# Redesigning a nanobody against a DUF3568 family protein

The target, a DUF3568 family protein from Planctomycetota: MKTRIIWAALLSTVALAPLGCKTTIVDPVSQSRATYRMGKLTAEEPREIDAVYTASEQAMSELGLKVVQRTKDALQAELVARDAQDKKVSVKLLSITKDTTRVTIDISPVEKAQRIHSAIRDNLGL

The starting nanobody: QVQLQESGGGLVQAGGSLRLSCAASGRTDNILMYAWFRQTPGKEREFVAAINLRDDYTLYADSVKGRLTISRGNAKNTVSLQMNVLKPDDTAVYYCAALSEDSDYGFDYWGQGTQVTVSS

In silico complex, binder last:
């Protein structure tokens, strides 16, 4: 019995190319939206920063990323981790409103960033 | 594209008050947040207060809650930082910063800073 599950986090929408190198990404399963630019995935999540911080730390642990640095205040937070090849991964959080947090995931290629983003959203119940 | 200019800094005795102002000019229609940061020599710049223009929500560092208040200024494209019950530890250069809607990171625009000195 062979079961092959191919996670194809597809680039569904290319919104604008002429003004900068931004790509809009719509996950066809979750309908979530993110932008990817210069090795960084950015999305806004409808959760306050403390919840997103906890979800992000959990997501990094679940994905085998070793968190080596943590900073957090009322406005922003950062989690820095290393993967199995000792490559740096950072997740930056910014409180946009009392109930909205901007998440920026700094890793290449985009598929790795999407996997972290999806894990964060799962941990938030999104 | 956006220029920020702080004003209102100066020398004040402990327990006193100051009001800082920040005026933004240029392409300001895309600004999401204004914030104040401060920095003492030899230390990292630290967050003080922010105001989100989308819903007027305000955020404060724990060290300043109840003493400092950020608000929109009376003039268009201005924000103010009311600073009460000032302590010598509040001595720093205070920076106004602005975050645009399309920023990938933190704050895109910074003023040159205004010195606040609190003497005992």
């Amino acid at each position: 019995m062979k079961t092959r599950i191919i996670w194809a986090a597809l680039l569904s929408t290319v919104a604008l190319a002429p003004l900068g190198c931004k790509t809009t990404i719509v996950d066809p399963v979750s309908q979530s939206r993110a932008t990817y630019r210069m090795g960084k995935l950015t999305a806004e999540e409808p959760r306050e920063i403390d919840a997103v911080y906890t979800a992000s730390e959990q997501a990094m642990s679940e994905l085998g990323l070793k968190v080596v640095q943590r900073t957090k205040d009322a406005l922003q937070a950062e989690l820095v981790a290393r993967d199995a090849q000792d490559k740096k991964v950072s997740v930056k959080l910014l409180s946009i409103t009392k109930d909205t947090t901007r998440v920026t995931i700094d890793i290449s290629p985009v598929e790795k960033a999407q996997r972290i983003h999806s894990a964060i959203r799962d941990n938030l119940g999104l | 594209q956006v220029q920020l200019q702080e004003s209102g800094g100066g020398l004040v005795q402990a327990g006193g008050s100051l009001r800082l102002s920040c005026a933004a000019s240029g392409r300001t229609d895309n600004i999401l947040m204004y914030a104040w940061f401060r920095q003492t020599p030899g230390k990292e710049r630290e967050f003080v207060a922010a105001i989100n223009l989308r819903d007027d929500y305000t955020l404060y560092a724990d060290s300043v809650k109840g003493r400092l208040t950020i608000s929109r200024g009376n003039a268009k494209n201005t924000v103010s930082l009311q600073m009460n019950v000032l302590k010598p530890d509040d001595t720093a250069v205070y920076y106004c910063a602005a975050l645009s809607e399309d920023s990938d990171y933190g704050f895109d625009y910074w003023g040159q800073g205004t010195q606040v000195t609190v003497s005992s």

The site spans target strands carrying Arg37, Lys40, Leu94, Ile96 and Arg102, and loops carrying Met38, Leu75 and Lys98. The binder meets it with all three CDR loops and framework residue Phe47. Numbering is sequential along each chain, not an antibody scheme.

All structures and binding outcomes here are computer predictions, not measurements. Each design modifies, and is compared with, the reference: the best design so far.

## Design 1

Is A50T a gain, a loss or neutral for predicted binding?

Neutral. In CDR2, threonine rests against target Leu75, which alanine only grazed. Binder Phe107 loses its own contact with Leu75, and binder Tyr105 leaves target Lys40, so the effects may cancel. The starting nanobody remains the reference.

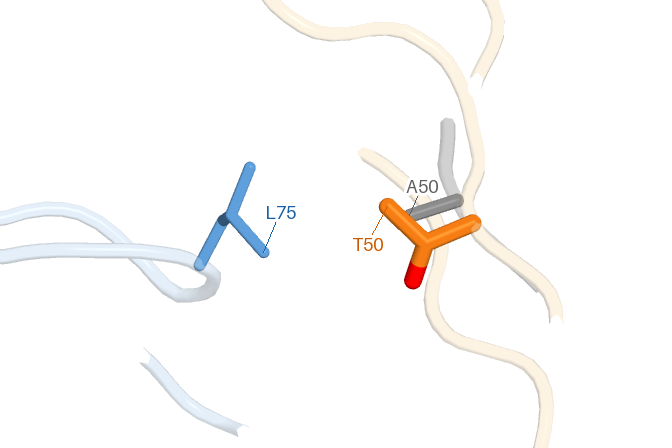
A50T beside target Leu75, with the old side chain gray, the new one orange and target residues blue. Only one of the repeated predictions is pictured each time, with dashes for its possible hydrogen bonds; only those that persist from model to model count as bonds in the text.

## Design 2

Does predicted binding go down after N52I/Y57E?

No, it stays about level. Ile52 trades asparagine's hydrogen bond to the target's Ile96 backbone for contact with target Thr97. Glu57 gives up Thr97 but bonds to the target's Lys98 backbone, perhaps compensating. Neither CDR2 change is kept.

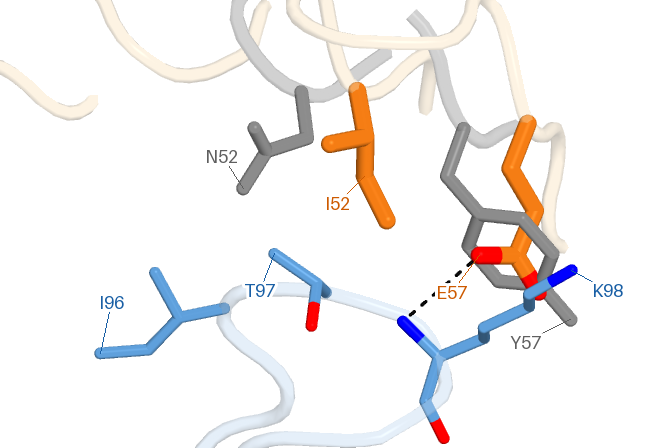
N52I/Y57E with target Ile96, Thr97 and Lys98.

## Design 3

Which way does predicted binding move with D55T/E101S?

Upward. Thr55 in CDR2 touches target Thr97 less than aspartate did, and position 101 in CDR3 still only brushes target Arg102. The benefit may be indirect: binder Tyr57 gains a hydrogen bond to target Ser95, and binder Phe37 reaches target Leu75. Binder Arg54 leaves the like charge of Arg102, though it also loses its salt bridge to target Glu44. Both changes enter the reference.

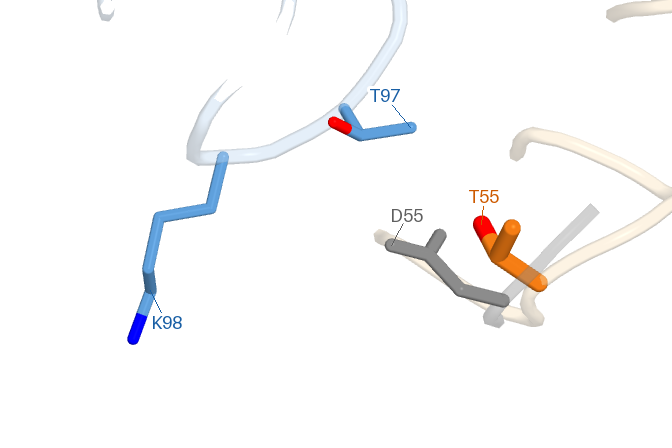
D55T with target Thr97 and Lys98.

## Design 4

Is the binder expected to attach better after L99D/S101K/D104P?

No, far less well, and it has no reliable modelled position. These CDR3 changes put a charge where leucine met target Leu94, bring lysine near the positive target Arg102, and remove a salt bridge to target Arg37. Any could contribute, and all are dropped.

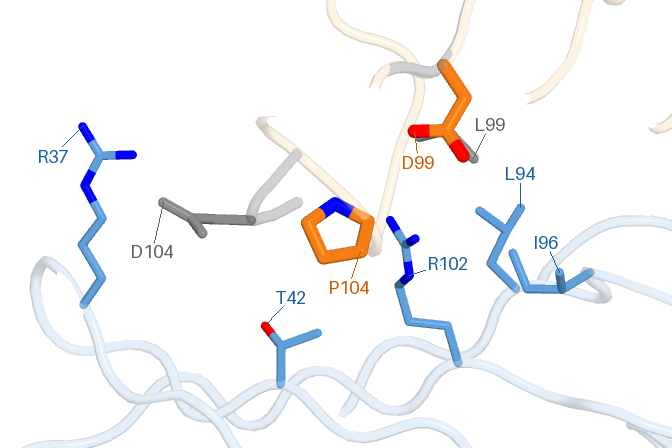
L99D and D104P laid onto the earlier pose, with target Arg37, Thr42, Leu94, Ile96 and Arg102.

## Design 5

Does D104L count as a predicted gain, a loss or neither?

A gain. Aspartate formed a salt bridge with target Arg37 and a backbone hydrogen bond to target Thr42. Leucine instead lies against target Arg37, Met38 and Lys40. Arginine and lysine have long hydrocarbon stems, and covering these along with methionine probably outweighs an exposed charge pair. Leu104 joins the reference.

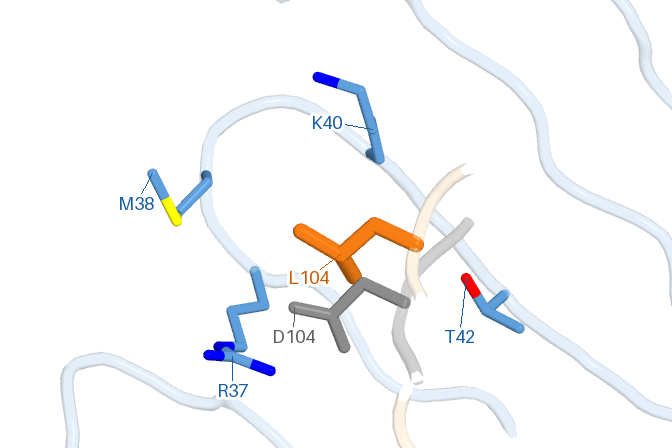
D104L among target Arg37, Met38, Lys40 and Thr42.

## Design 6

Does L53W/L59P/L99I lower predicted binding?

No, it raises it. Position 53 makes no lasting target contact either way, Pro59 draws back from target Ala74 and Leu75, and Ile99 from target Leu94. Meanwhile binder Met33 settles against Leu75 and Leu94, and binder Ala50 against Leu75, although binder Leu32 and Phe37 lose contacts. This rearranged hydrophobic packing may explain the gain, but no single change can be credited. All three are carried forward.

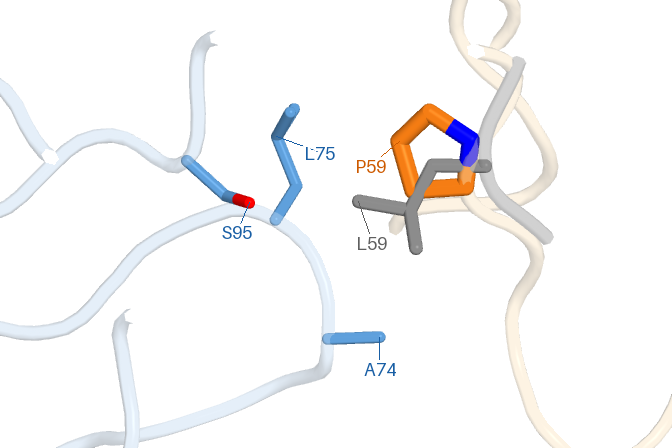
L59P near target Ala74, Leu75 and Ser95.

## Design 7

Where does S103D/F107Y take predicted binding?

Sharply downward. Phe107 in CDR3 lay against target Leu75 and Gln76, whereas tyrosine holds no stable contact, possibly because its hydroxyl fits poorly there. Asp103, like serine, only skims target Arg102, and binder Asp102 loses its backbone hydrogen bond to target Arg37. The reference stands.

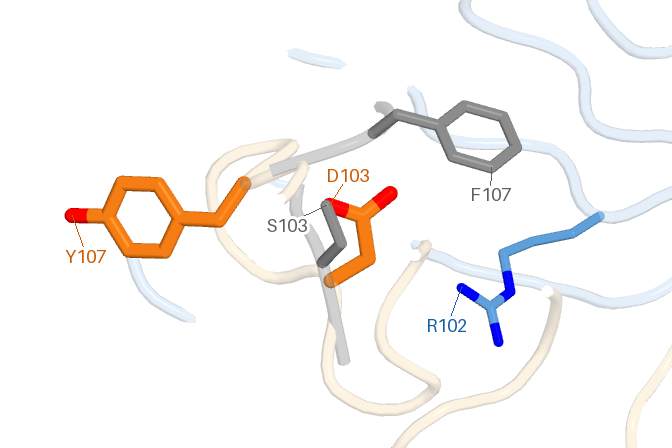
S103D/F107Y with target Arg102, the old binder laid onto the new pose.

## Design 8

Should S101G/S103F make the binder attach better?

No, it is predicted to attach less well. In the current reference, Ser101 makes a backbone hydrogen bond to target Arg102, and flexible glycine loses it. The ring of Phe103 finds no substantial contact, while binder Leu104 slips off target Met38. Both changes are discarded.

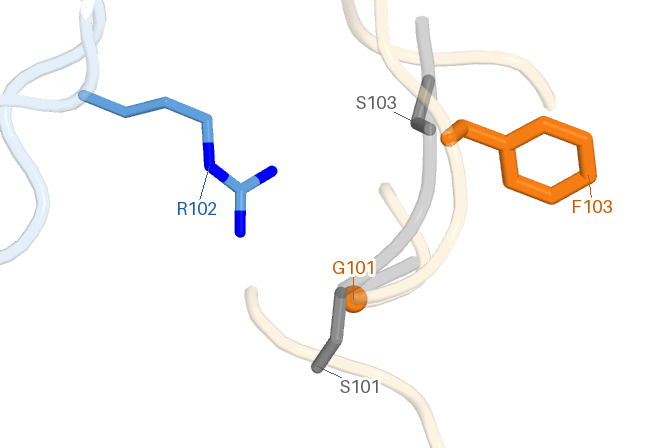
S101G/S103F beside target Arg102.

## Design 9

Is Y57W a gain, a loss or neutral in the prediction?

A large loss. Tryptophan still covers the target from Ser95 to Lys98, but lacks tyrosine's hydroxyl and loses the hydrogen bond to Ser95. Binder Met33 also parts from target Leu94. An aromatic ring alone seems insufficient here, and Tyr57 stays.

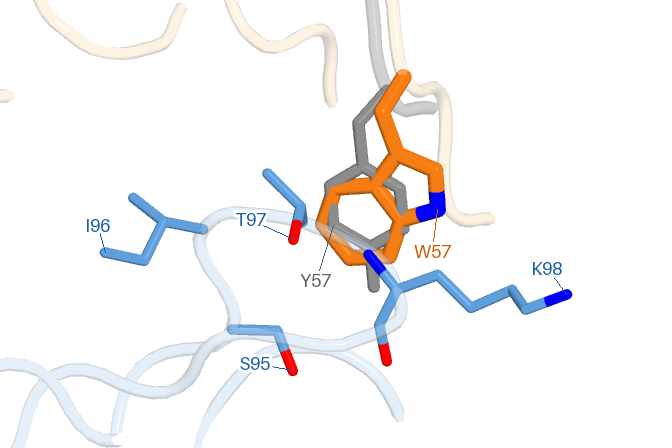
Y57W along target Ser95, Ile96, Thr97 and Lys98.

## Design 10

Does predicted binding fall with L32K/S103D/L104D?

Yes, steeply. Asp103 forms a salt bridge with target Arg37 and a backbone hydrogen bond to target Thr42, but Asp104 abandons leucine's patch on target Arg37, Met38 and Lys40. In CDR1, Lys32 loses leucine's faint contacts, and neighboring Met33 leaves target Leu94 and Ile96. The new charge pair apparently cannot repay the lost packing, and nothing is kept.

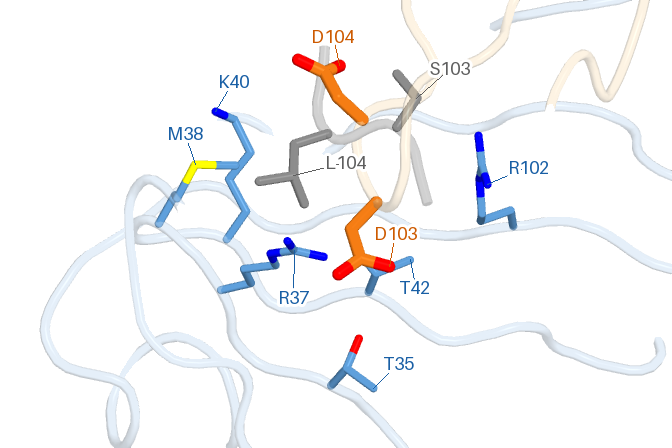
S103D/L104D with target Arg37, Met38, Lys40, Thr42 and Arg102.

## Design 11

In which direction does L104G move predicted binding?

Downward. Glycine makes a backbone hydrogen bond to target Thr104 but has no side chain to cover target Arg37, Met38 and Lys40. This lone change supports the value of leucine's nonpolar bulk, which is retained.

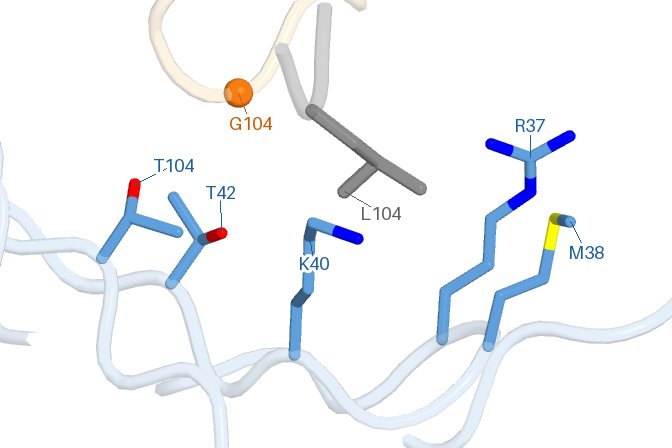
L104G with target Arg37, Met38, Lys40 and Thr104.

## Design 12

Does the binder hold on better with W53V/L104D?

No, its predicted hold is weaker. Valine at 53, like tryptophan, makes no lasting target contact. Asp104 regains the salt bridge to target Arg37 at the cost of leucine's packing, and binder Asp102 loses its backbone bond to Arg37. Design 5 makes L104D the likelier cause. The reference is unchanged.

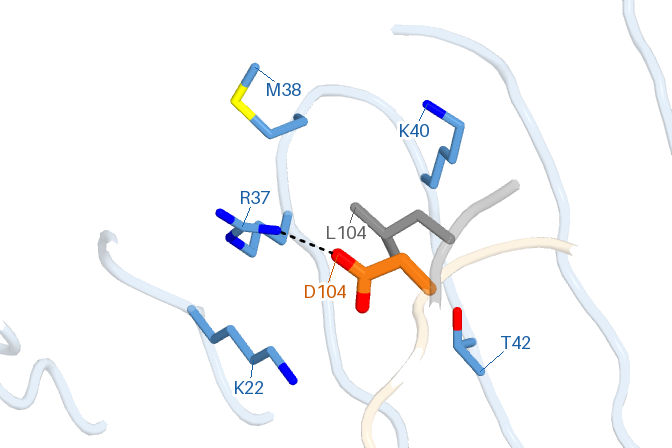
L104D near target Arg37, Met38, Lys40 and Thr42.

## Design 13

For predicted binding, is M33W a gain, a loss or neutral?

A large loss. Methionine in CDR1 fits among target Leu75, Leu94 and Ile96. Tryptophan keeps Leu75 and bonds to the target's Ser95 backbone, but the binder shifts, pulling its Tyr57 away from Ser95 and Ile96. The rigid ring is probably too bulky, and Met33 stays.

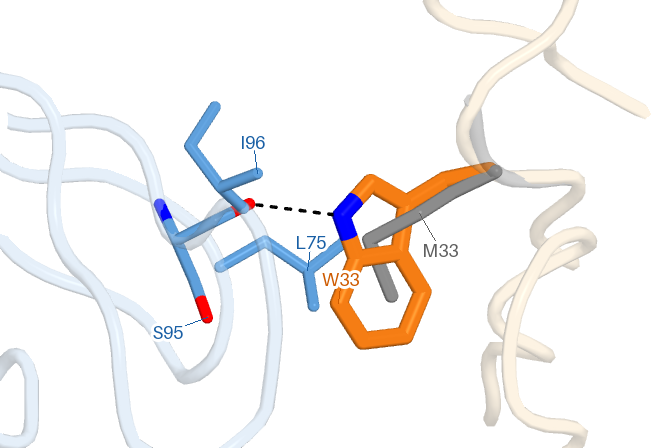
M33W with target Leu75, Ser95 and Ile96, the old binder laid onto the new pose.

## Design 14

Is binding predicted to drop after S101P?

No, it holds about level. Proline preserves the backbone hydrogen bond to target Arg102, suggesting that serine's hydroxyl is dispensable. With no clear gain, the reference keeps Ser101.

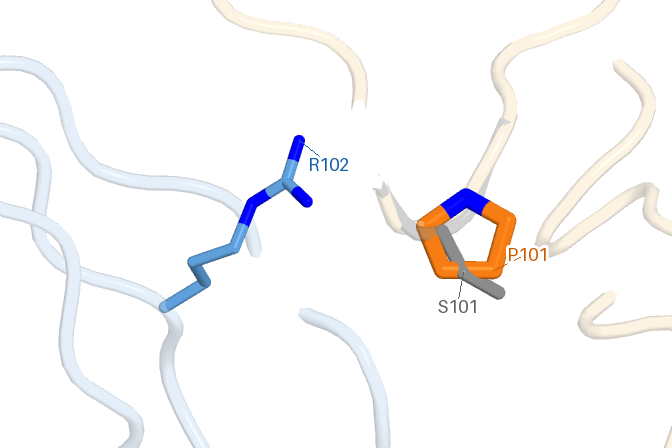
S101P beside target Arg102.

## Design 15

Which way does predicted binding go with L32I/N52D/L104I?

Far downward. Ile32 remains peripheral, Asp52 loses asparagine's hydrogen bond to the target's Ile96 backbone, and Ile104 keeps target Arg37 and Lys40 but misses Met38. The binder's backbone bonds to target Arg37 and Arg102 also vanish. Aspartate cannot donate a hydrogen bond as asparagine does, but Design 2 lost that bond without a net cost, so the blame is uncertain. None is kept.

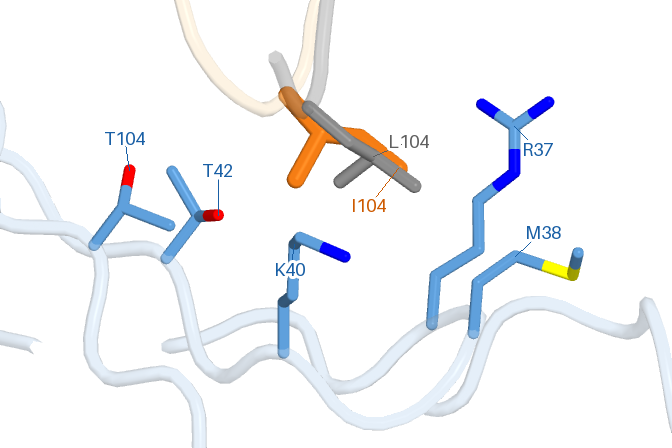
L104I with target Arg37, Met38, Lys40 and Thr42.

## Design 16

Does M33L/Y57W/S101A improve the binder's predicted attachment?

No, it weakens it greatly. Leu33 reaches target Leu94 but not Leu75 or Ile96, and Trp57 again lacks the bond to target Ser95. Ala101 preserves the backbone bond to target Arg102. Y57W alone was very costly, so the effect of M33L cannot be separated out. The reference stands.

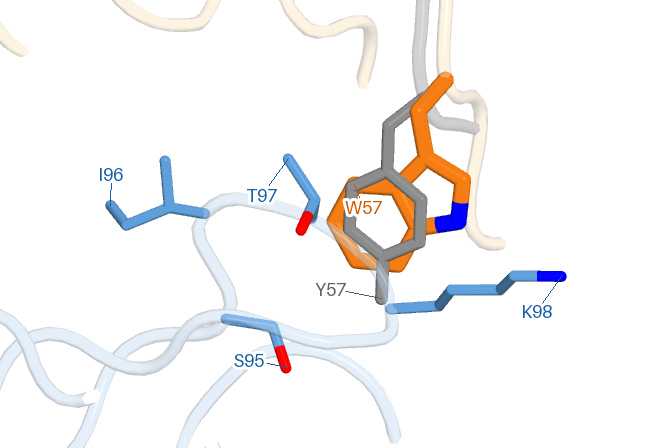
Y57W against target Ser95, Ile96, Thr97 and Lys98.

## Design 17

Does S103G/F107Y bring a predicted gain, a loss or neither?

A large loss. Tyr107 keeps target Leu75 but loses Gln76, while Gly103, like serine, hardly meets target Arg102. Such modest contact differences do not fully explain the drop. F107Y is shared with Design 7, but both designs also replace Ser103, leaving the cause open. Neither change is kept.

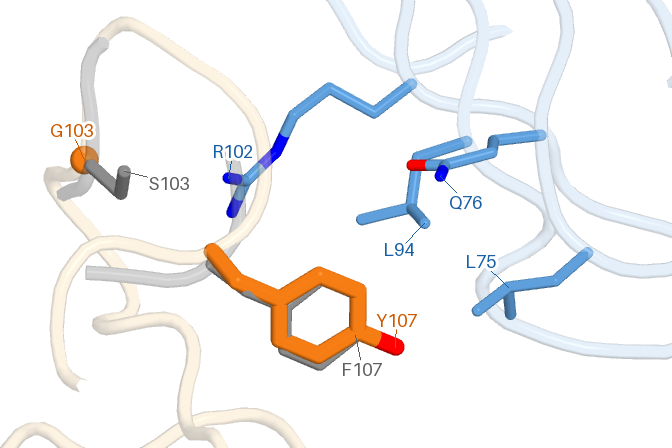
S103G/F107Y with target Leu75, Gln76, Leu94 and Arg102.

## Design 18

Does predicted binding decline with S100L/S101P/L104P?

Yes, it declines. Leu100 adds a backbone hydrogen bond to target Arg102, and Pro101 retains the existing one. Pro104, however, covers only target Lys40, giving up Arg37 and Met38. Since S101P alone was neutral, this lost packing is a plausible cause. The changes are dropped.

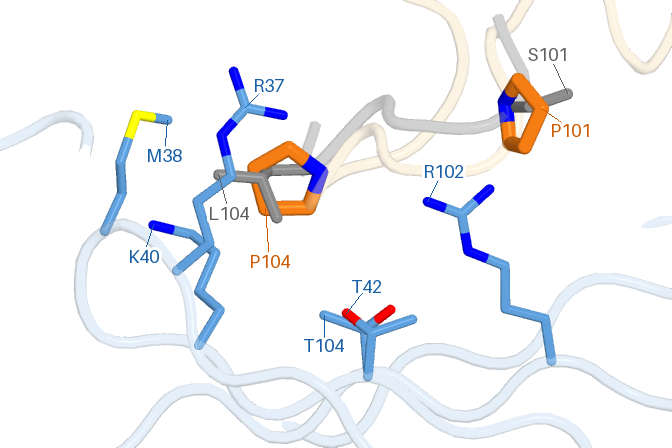
S101P/L104P with target Arg37, Met38, Lys40 and Arg102.

## What the target wants

The best overall is Design 6, which carries L53W/D55T/L59P/L99I/E101S/D104L. It has a confidently modelled interface and is predicted to bind far better than the starting nanobody.

Its sequence: QVQLQESGGGLVQAGGSLRLSCAASGRTDNILMYAWFRQTPGKEREFVAAINWRTDYTPYADSVKGRLTISRGNAKNTVSLQMNVLKPDDTAVYYCAAISSDSLYGFDYWGQGTQVTVSS

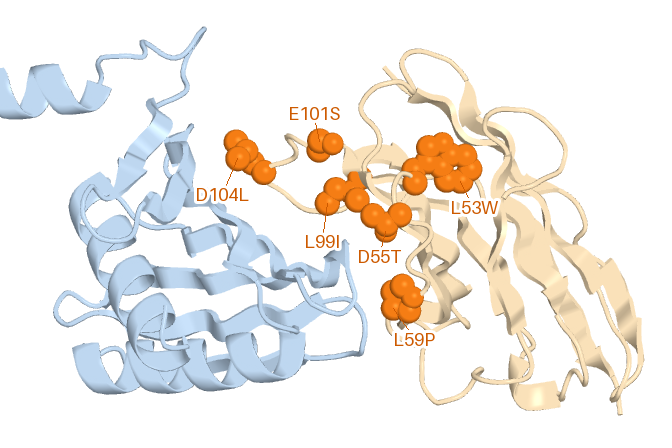
The final complex, with the target pale blue, the binder pale orange and side chains that differ from the start as orange spheres.

The predictions favor nonpolar cover for two target patches. Over the target's Arg37, Met38 and Lys40, they prefer leucine at binder position 104, with binder Tyr105 also against Lys40. Among the target's Leu75, Leu94 and Ile96, they prefer the flexible binder Met33, with binder Phe47, Ala50 and Phe107 gathered around Leu75.

Hydrogen bonds complete the modelled interface. Binder Tyr57 offers both a ring along the target's Ser95 to Lys98 and a bond to Ser95, while binder Asn52 bonds to the target's Ile96 backbone. Binder positions 101 and 102 use their backbones to hold target Arg102 and Arg37 respectively, and 101 accepts serine or proline.

The predictions argue against tryptophan at binder positions 33 or 57, and against glycine or aspartate at 104, despite the positive target residues nearby. Replacing binder Ser103 or Phe107 also looks risky, although neither was changed alone.